# Mutating a nanobody against a Prevotella four helix bundle protein

The target is a four helix bundle protein from Prevotella melaninogenica.

Target sequence: MVQAARSGKQNIAEGCAASTTSAETEIKLVNVARASLQELLIDYEDYLRVRDLTKWEINDRRAIVARHVCAKHNESSFYRNAIQVRTDETIANIAITLIYQEDVILRKYLDHIKEDFIKHGGIREQMTRARIEYRNKQ

Starting nanobody, numbered sequentially along its chain: QVQLQESGGGLVQAGGSLRLSCAASGNVSGINIMGWYRQAPGKEREFVAGILSGHTLYADSVKGRFTISRDNAKNTVYLQMNSLKPEDTAVYYCAAVSVAGFERYWGQGTQVTVSS

Structure prediction before any mutation:
Amino acid sequence: MVQAARSGKQNIAEGCAASTTSAETEIKLVNVARASLQELLIDYEDYLRVRDLTKWEINDRRAIVARHVCAKHNESSFYRNAIQVRTDETIANIAITLIYQEDVILRKYLDHIKEDFIKHGGIREQMTRARIEYRNKQ
Amino acid sequence: QVQLQESGGGLVQAGGSLRLSCAASGNVSGINIMGWYRQAPGKEREFVAGILSGHTLYADSVKGRFTISRDNAKNTVYLQMNSLKPEDTAVYYCAAVSVAGFERYWGQGTQVTVSS
């Protein structure tokens, strides 16, 4: 039995029960990163609120520009320089905008992993039920 | 295209240490997740450690003994393996993921053998 085998064989140890597919471990890692982003988001939102500063709406022109610049520039030197010449309000709102953007990307990746895992089979019982639901939605 | 090159594998006595490296080259600016997997003979490939934006995750079997780290300037991920056991014997594979591109890349693997 699985439990008896573990006590009798150290090399089957913790990681092997992981039938841990790359999907499962990536889901865990990405969700940890997303939780960290949410904590950081709250910190920036609190920063603005405590100082009576304005939070940009999602369709604010400045937020749109920030998302566009992010897609164009990923080098840290570019952002380091931009921070030095901006107000605290602007910096916090840029950070909030980028946190939302990163979370969207991570969420789409999770959806992709989960769908790919369902289509190609991996988890015995849950996958069987999920495959039936997936087919029925086709 | 991203190429991954592992190094640092070899033969080591139980209780010893090894440090694996995996250098990424090519279009590396979009790589978000890097990690290590291993496959022992006759067994399924299993997760060892992963890193995303400074956040780390470890398989329970290696927690406290292995440490993953990443040097973004060199596009290199490391696995410091301490207190090695014979059951750590496997081929170790580096993996990298472009989250936005939905692409996963694998290295060719490096053998780690821990003798008792």

All structures here are computed, and every verdict on binding is a prediction rather than a measurement.

## 1. L52F+V99Q

The nanobody's L52, in CDR2, rests against target L29, V30 and A33, while V99 in CDR3 lies against target I105, L106 and Y109. This mutant is predicted to bind far worse than the starting design, and the model cannot place it reliably. Extra bulk at one hydrophobic patch or a polar amide at the other could be responsible.

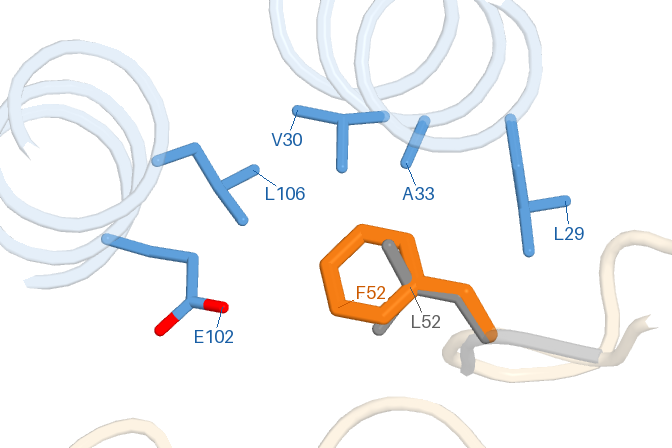
L52F overlaid on the earlier pose near target L29, V30 and A33, with the old side chain gray, the new one orange and target residues blue. Only one of the repeated predictions is pictured each time, with dashes for its possible hydrogen bonds; only those that persist from model to model count as bonds in the text.

## 2. H55N+V97T

H55 in CDR2 contacts target V32 and A33 and hydrogen bonds to S36; V97 in CDR3 touches target Y109. The pair comes out ahead in the prediction and becomes the best design so far.

In an adjusted pose, N55 preserves the hydrogen bond and the V32 and A33 contacts. T97 stays against Y109 and adds a hydrogen bond to target E26. Threonine offers a hydroxyl on a valine-like shape, a plausible advantage here, though neither mutation is tested alone.

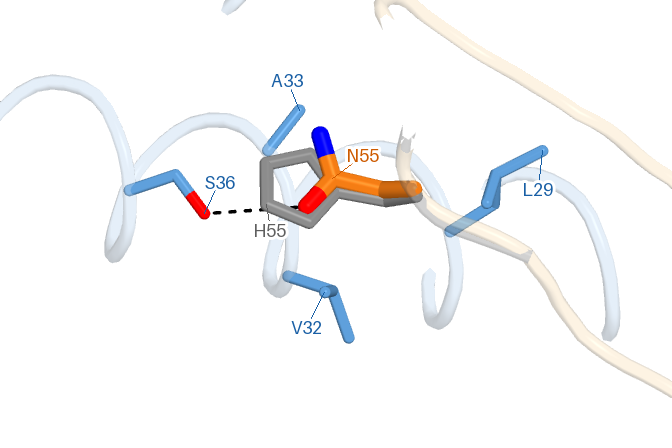
H55N beside target V32, A33 and S36, with the old binder overlaid on the new pose.

## 3. N32R+Y105P

Neither N32 in CDR1 nor Y105 in CDR3 has a steady partner on the target. Predicted binding is about level with the best design so far, so mutant 2 stays. R32 forms a salt bridge with target E102, while P105 makes no lasting contact. The cost of stripping water from the charges may cancel the bridge's benefit.

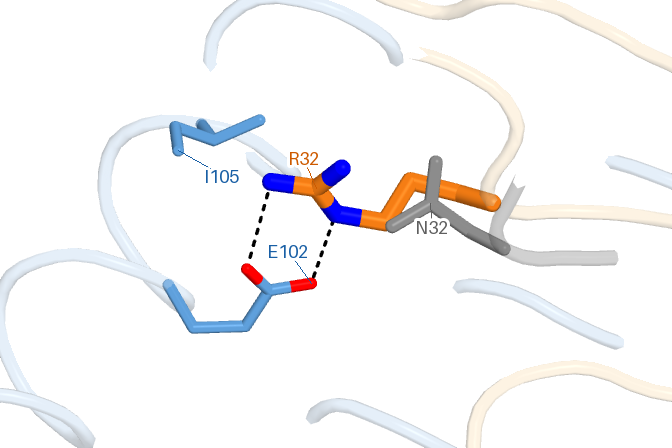
N32R with target E102 and I105.

## 4. I33H+T56N

I33 in CDR1 leans on target E26, and T56 in CDR2 only grazes target L29. By the model, the mutant is far less likely to bind, and it is dropped. No trustworthy pose emerges to explain why, although a polar ring may fit poorly where the branched, hydrophobic isoleucine sits.

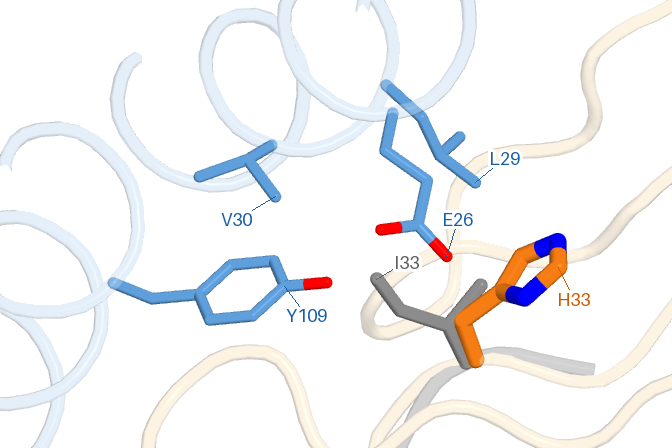
I33H overlaid on the earlier pose among target E26, L29, V30 and Y109.

## 5. N32M+R104K

The nanobody's N32 has no steady contact, whereas R104 in CDR3 hydrogen bonds to target S22 and forms a salt bridge with E26. This mutant is predicted to bind better and takes over as the best design so far.

K104 retains the salt bridge, and M32 reaches target Y109. As the nanobody resettles, I33 also meets Y109, L52 reaches target L106 and S53 hydrogen bonds to target E102, though V99 leaves Y109. The gain may come from this broader fit.

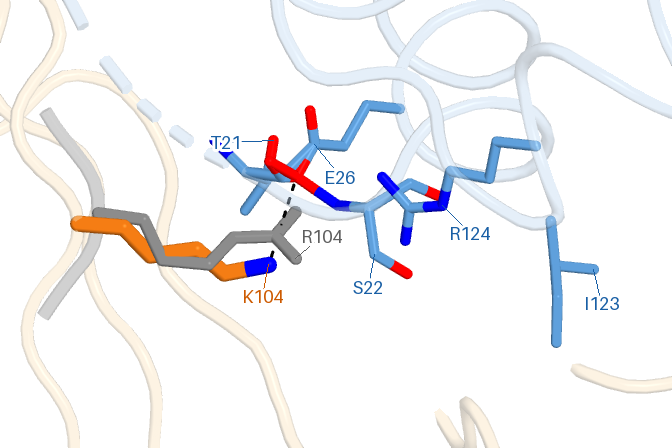
R104K near target S22 and E26.

## 6. G30L+L52P

G30 in CDR1 makes no steady contact, and the nanobody's L52 now spans target L29, V30, A33 and L106. The mutant falls behind mutant 5 in the prediction.

L30 merely brushes target N74. P52 keeps L29 and A33 and picks up V32, but loses V30 and L106. The nanobody's M32 and I33 trade Y109 for other partners, and S53 loses its hydrogen bond. Proline's short reach and rigid backbone are plausible causes.

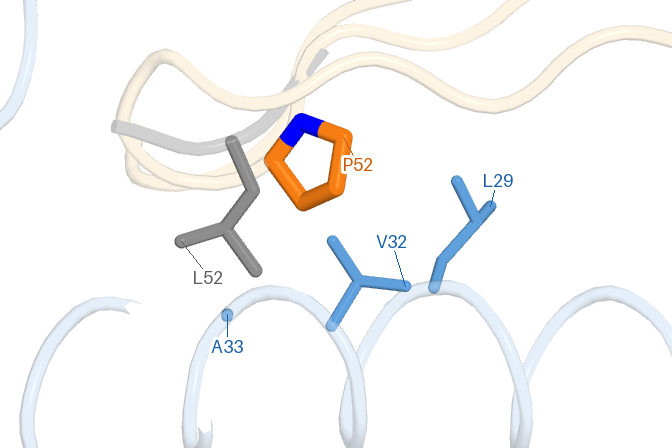
L52P with target L29, V32 and A33, the old binder overlaid on the new pose.

## 7. L52T+S53T

These CDR2 neighbors do different jobs: L52 covers the hydrophobic patch around target L29, and S53 hydrogen bonds to target E102. Changing both gives much worse predicted binding, so mutant 5 stays.

T52 holds only A33, T53 has no steady partner, and the nanobody's M32 and I33 slip off Y109. Threonine is probably too short and polar to replace leucine here, though the lost hydrogen bond may also count.

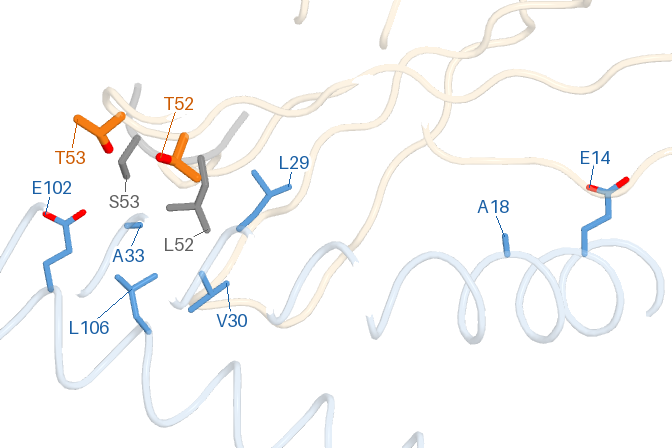
L52T+S53T with target L29, V30, A33, E102 and L106.

## 8. I31Y+V99Q

I31 in CDR1 has no steady contact, and the nanobody's V99 now just skims target I105. The model rates this mutant less likely to bind than the best design so far.

Y31 finds no partner, Q99 only brushes I105 and Y109, and the nanobody's M32 and L52 lose Y109 and L106, respectively. Both mutants containing V99Q fare poorly, suggesting that an amide suits this hydrophobic surface badly, but each carries another mutation.

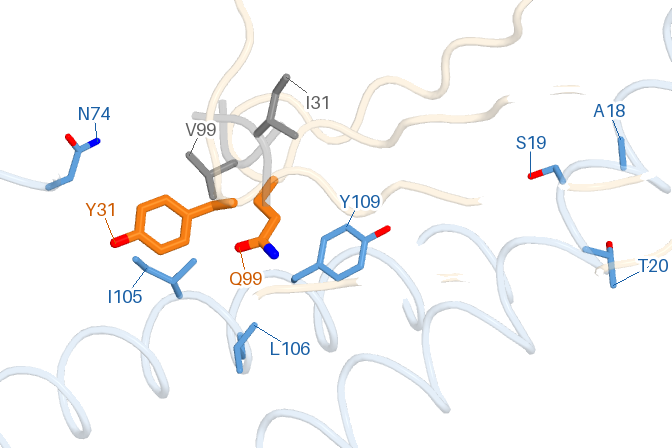
I31Y+V99Q with nearby target residues including N74, I105 and Y109.

## 9. S29L+S53Q+L57I

S29 in CDR1 makes a backbone hydrogen bond with target N74, and S53 bonds to target E102. L57 in CDR2 lies against target T25, K28 and L29. The prediction is essentially unchanged, and mutant 5 is kept.

Both hydrogen bonds fade to glancing contacts, and I57 keeps T25 and L29 but loses K28. New contacts, from the nanobody's I31 to E102 and I105 and from V99 to Y109, may compensate.

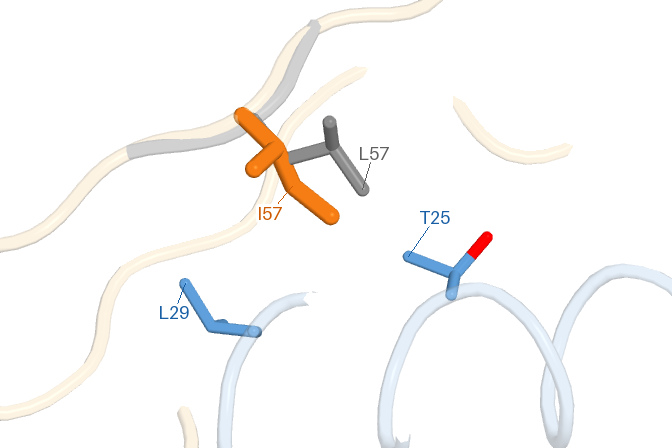
L57I against target T25 and L29, with the old binder overlaid on the new pose.

## 10. S29T+F102Y

The nanobody's S29 bonds to target N74, while F102 in CDR3 rests on target K108, Y109 and H112. This pair is predicted to bind about as well as mutant 5, which remains in place.

T29 hardly reaches N74. Y102 loses K108 but keeps Y109 and H112, and framework Y37 gains a hydrogen bond to target T25. Retaining an aromatic ring may be why the swap is tolerated.

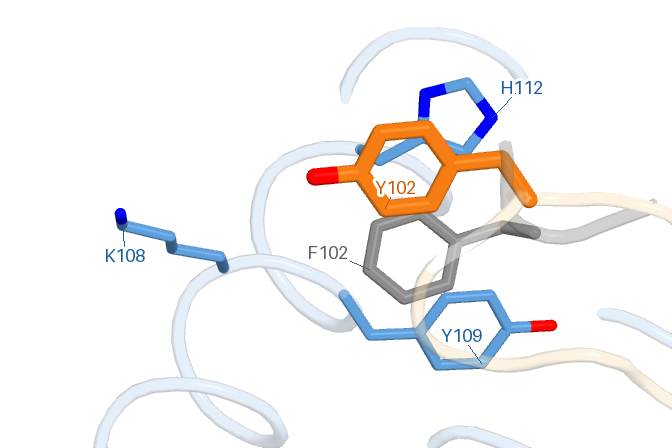
F102Y with target K108, Y109 and H112, the old binder overlaid on the new pose.

## 11. G30A+L57F

The nanobody's G30 has no steady partner, and L57 covers target T25, K28 and L29. In the prediction, this mutant comes out behind and is set aside.

A30 adds no contact, F57 touches the same residues as leucine, and nearby N55 loses target V32. That explains little, though the ring could crowd CDR2, or CDR1 could need glycine's flexibility.

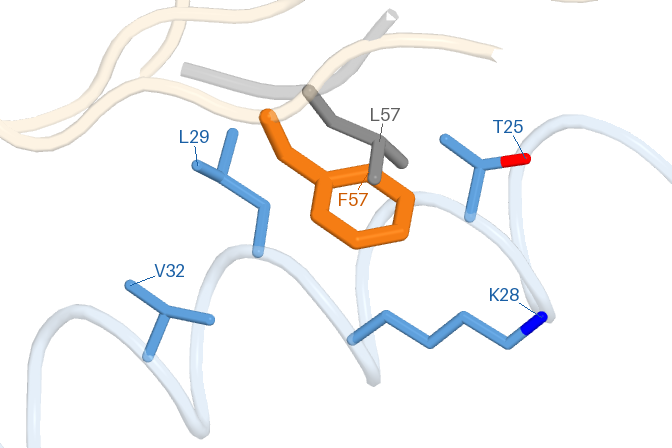
L57F among target T25, K28, L29 and V32.

## 12. S29G+G30Q+S53N

In the nanobody, S29 bonds to target N74, G30 lacks a steady contact and S53 bonds to target E102. The model sees little difference from mutant 5, which is retained. N53 preserves the bond to E102, while G29 and Q30 have no lasting partners. The N74 bond again looks dispensable.

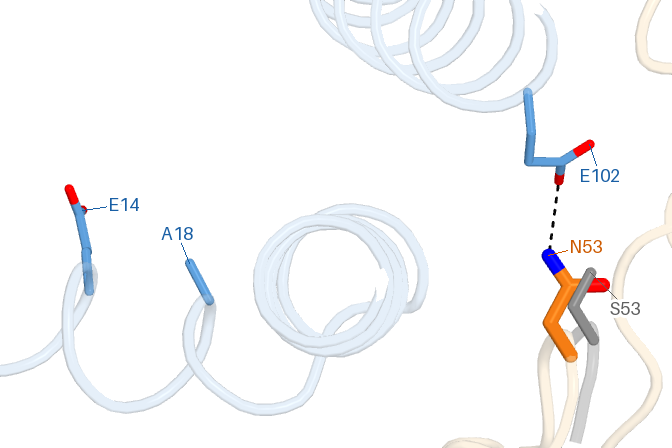
S53N with target E14, A18 and E102.

## 13. L57K+F102Y+E103Q

The nanobody's L57 contacts target T25, K28 and L29, and F102 contacts target K108, Y109 and H112. E103 in CDR3 has no steady partner. The combination is predicted to bind worse than the best design so far.

K57 touches only K28, placing like charges together and giving up T25 and L29. Y102 again loses K108, and Q103 remains unengaged. Since F102Y is tolerated in mutant 10, L57K is the likelier cause.

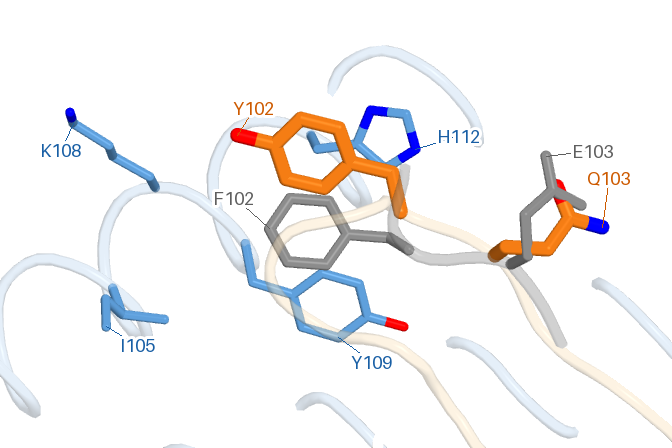
F102Y+E103Q near target I105, K108, Y109 and H112.

## 14. S53L+V99L+G101T

The nanobody's S53 hydrogen bonds to target E102, while in CDR3, V99 and G101 only graze target I105 and H112, respectively. By the model, this mutant is more likely to bind, and it replaces mutant 5 as the best design so far.

L53 trades the hydrogen bond for contact with target L106, L99 settles against I105 and Y109, and T101 has no steady partner. The nanobody's I31 gains E102 and I105 as M32 leaves Y109. Fuller hydrophobic coverage of this helix probably helps, though no single mutation can take the credit.

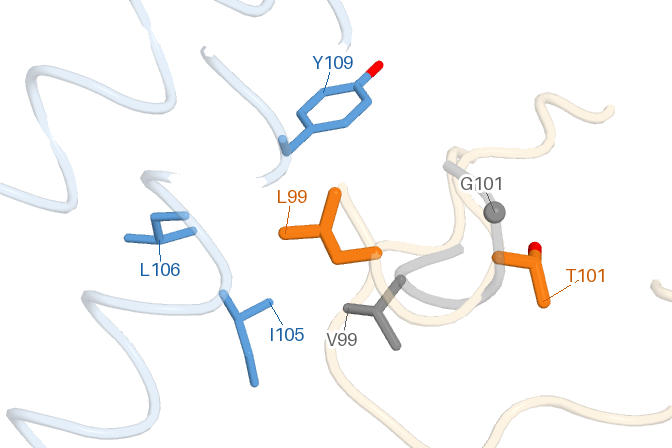
S53L+V99L+G101T is represented by V99L and G101T near target I105, L106 and Y109, with the old binder overlaid on the new pose.

## 15. L52F+L53I+F102L

The nanobody's L52 now contacts target L29, V30 and A33, L53 contacts L106, and F102 contacts K108, Y109 and H112. The mutant lands far behind mutant 14 in the prediction.

F52 keeps leucine's partners and adds L106, but I53 leaves L106 and only brushes E102. L102 loses K108, and the nanobody's I31 loses E102 and I105. The bulkier F52 may displace its neighbor, and losing the ring at 102 may hurt too.

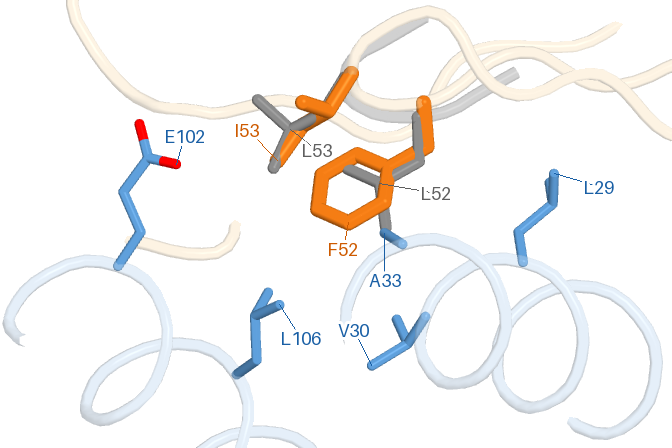
L52F+L53I with target L29, V30, A33, E102 and L106.

## What the predictions favor

The best design overall is mutant 14, carrying N32M+S53L+H55N+V97T+V99L+G101T+R104K. It is predicted to bind far better than the starting nanobody, with a confidently modelled interface.

Final sequence: QVQLQESGGGLVQAGGSLRLSCAASGNVSGIMIMGWYRQAPGKEREFVAGILLGNTLYADSVKGRFTISRDNAKNTVYLQMNSLKPEDTAVYYCAATSLATFEKYWGQGTQVTVSS

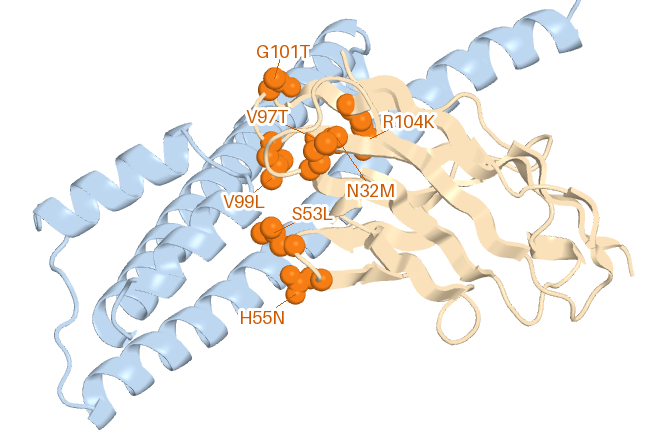
The final complex, with the target pale blue, the nanobody pale orange and side chains that differ from the start as orange spheres.

The predictions favor hydrophobic coverage of two helical stretches of the target. On the first, nanobody L52 covers L29, V30 and A33, L57 covers T25 and L29, framework F47 meets T25, and a compact N55 sits against V32 and A33. On the second, nanobody I31, I33, L53 and L99 cover I105, L106 and Y109 between them, while an aromatic ring at 102 lies against Y109 and H112.

The main polar anchor is target E26, which suits a hydroxyl at nanobody position 97 and a positive charge at 104. Polar bonds to target N74 and E102 appear optional.

Leucine looks the safest choice at nanobody position 52, since every mutant replacing it is predicted to bind worse. The predictions also discourage glutamine at 99, lysine or phenylalanine at 57, and histidine at 33. All of these were tried alongside other mutations, so each warning is an inference.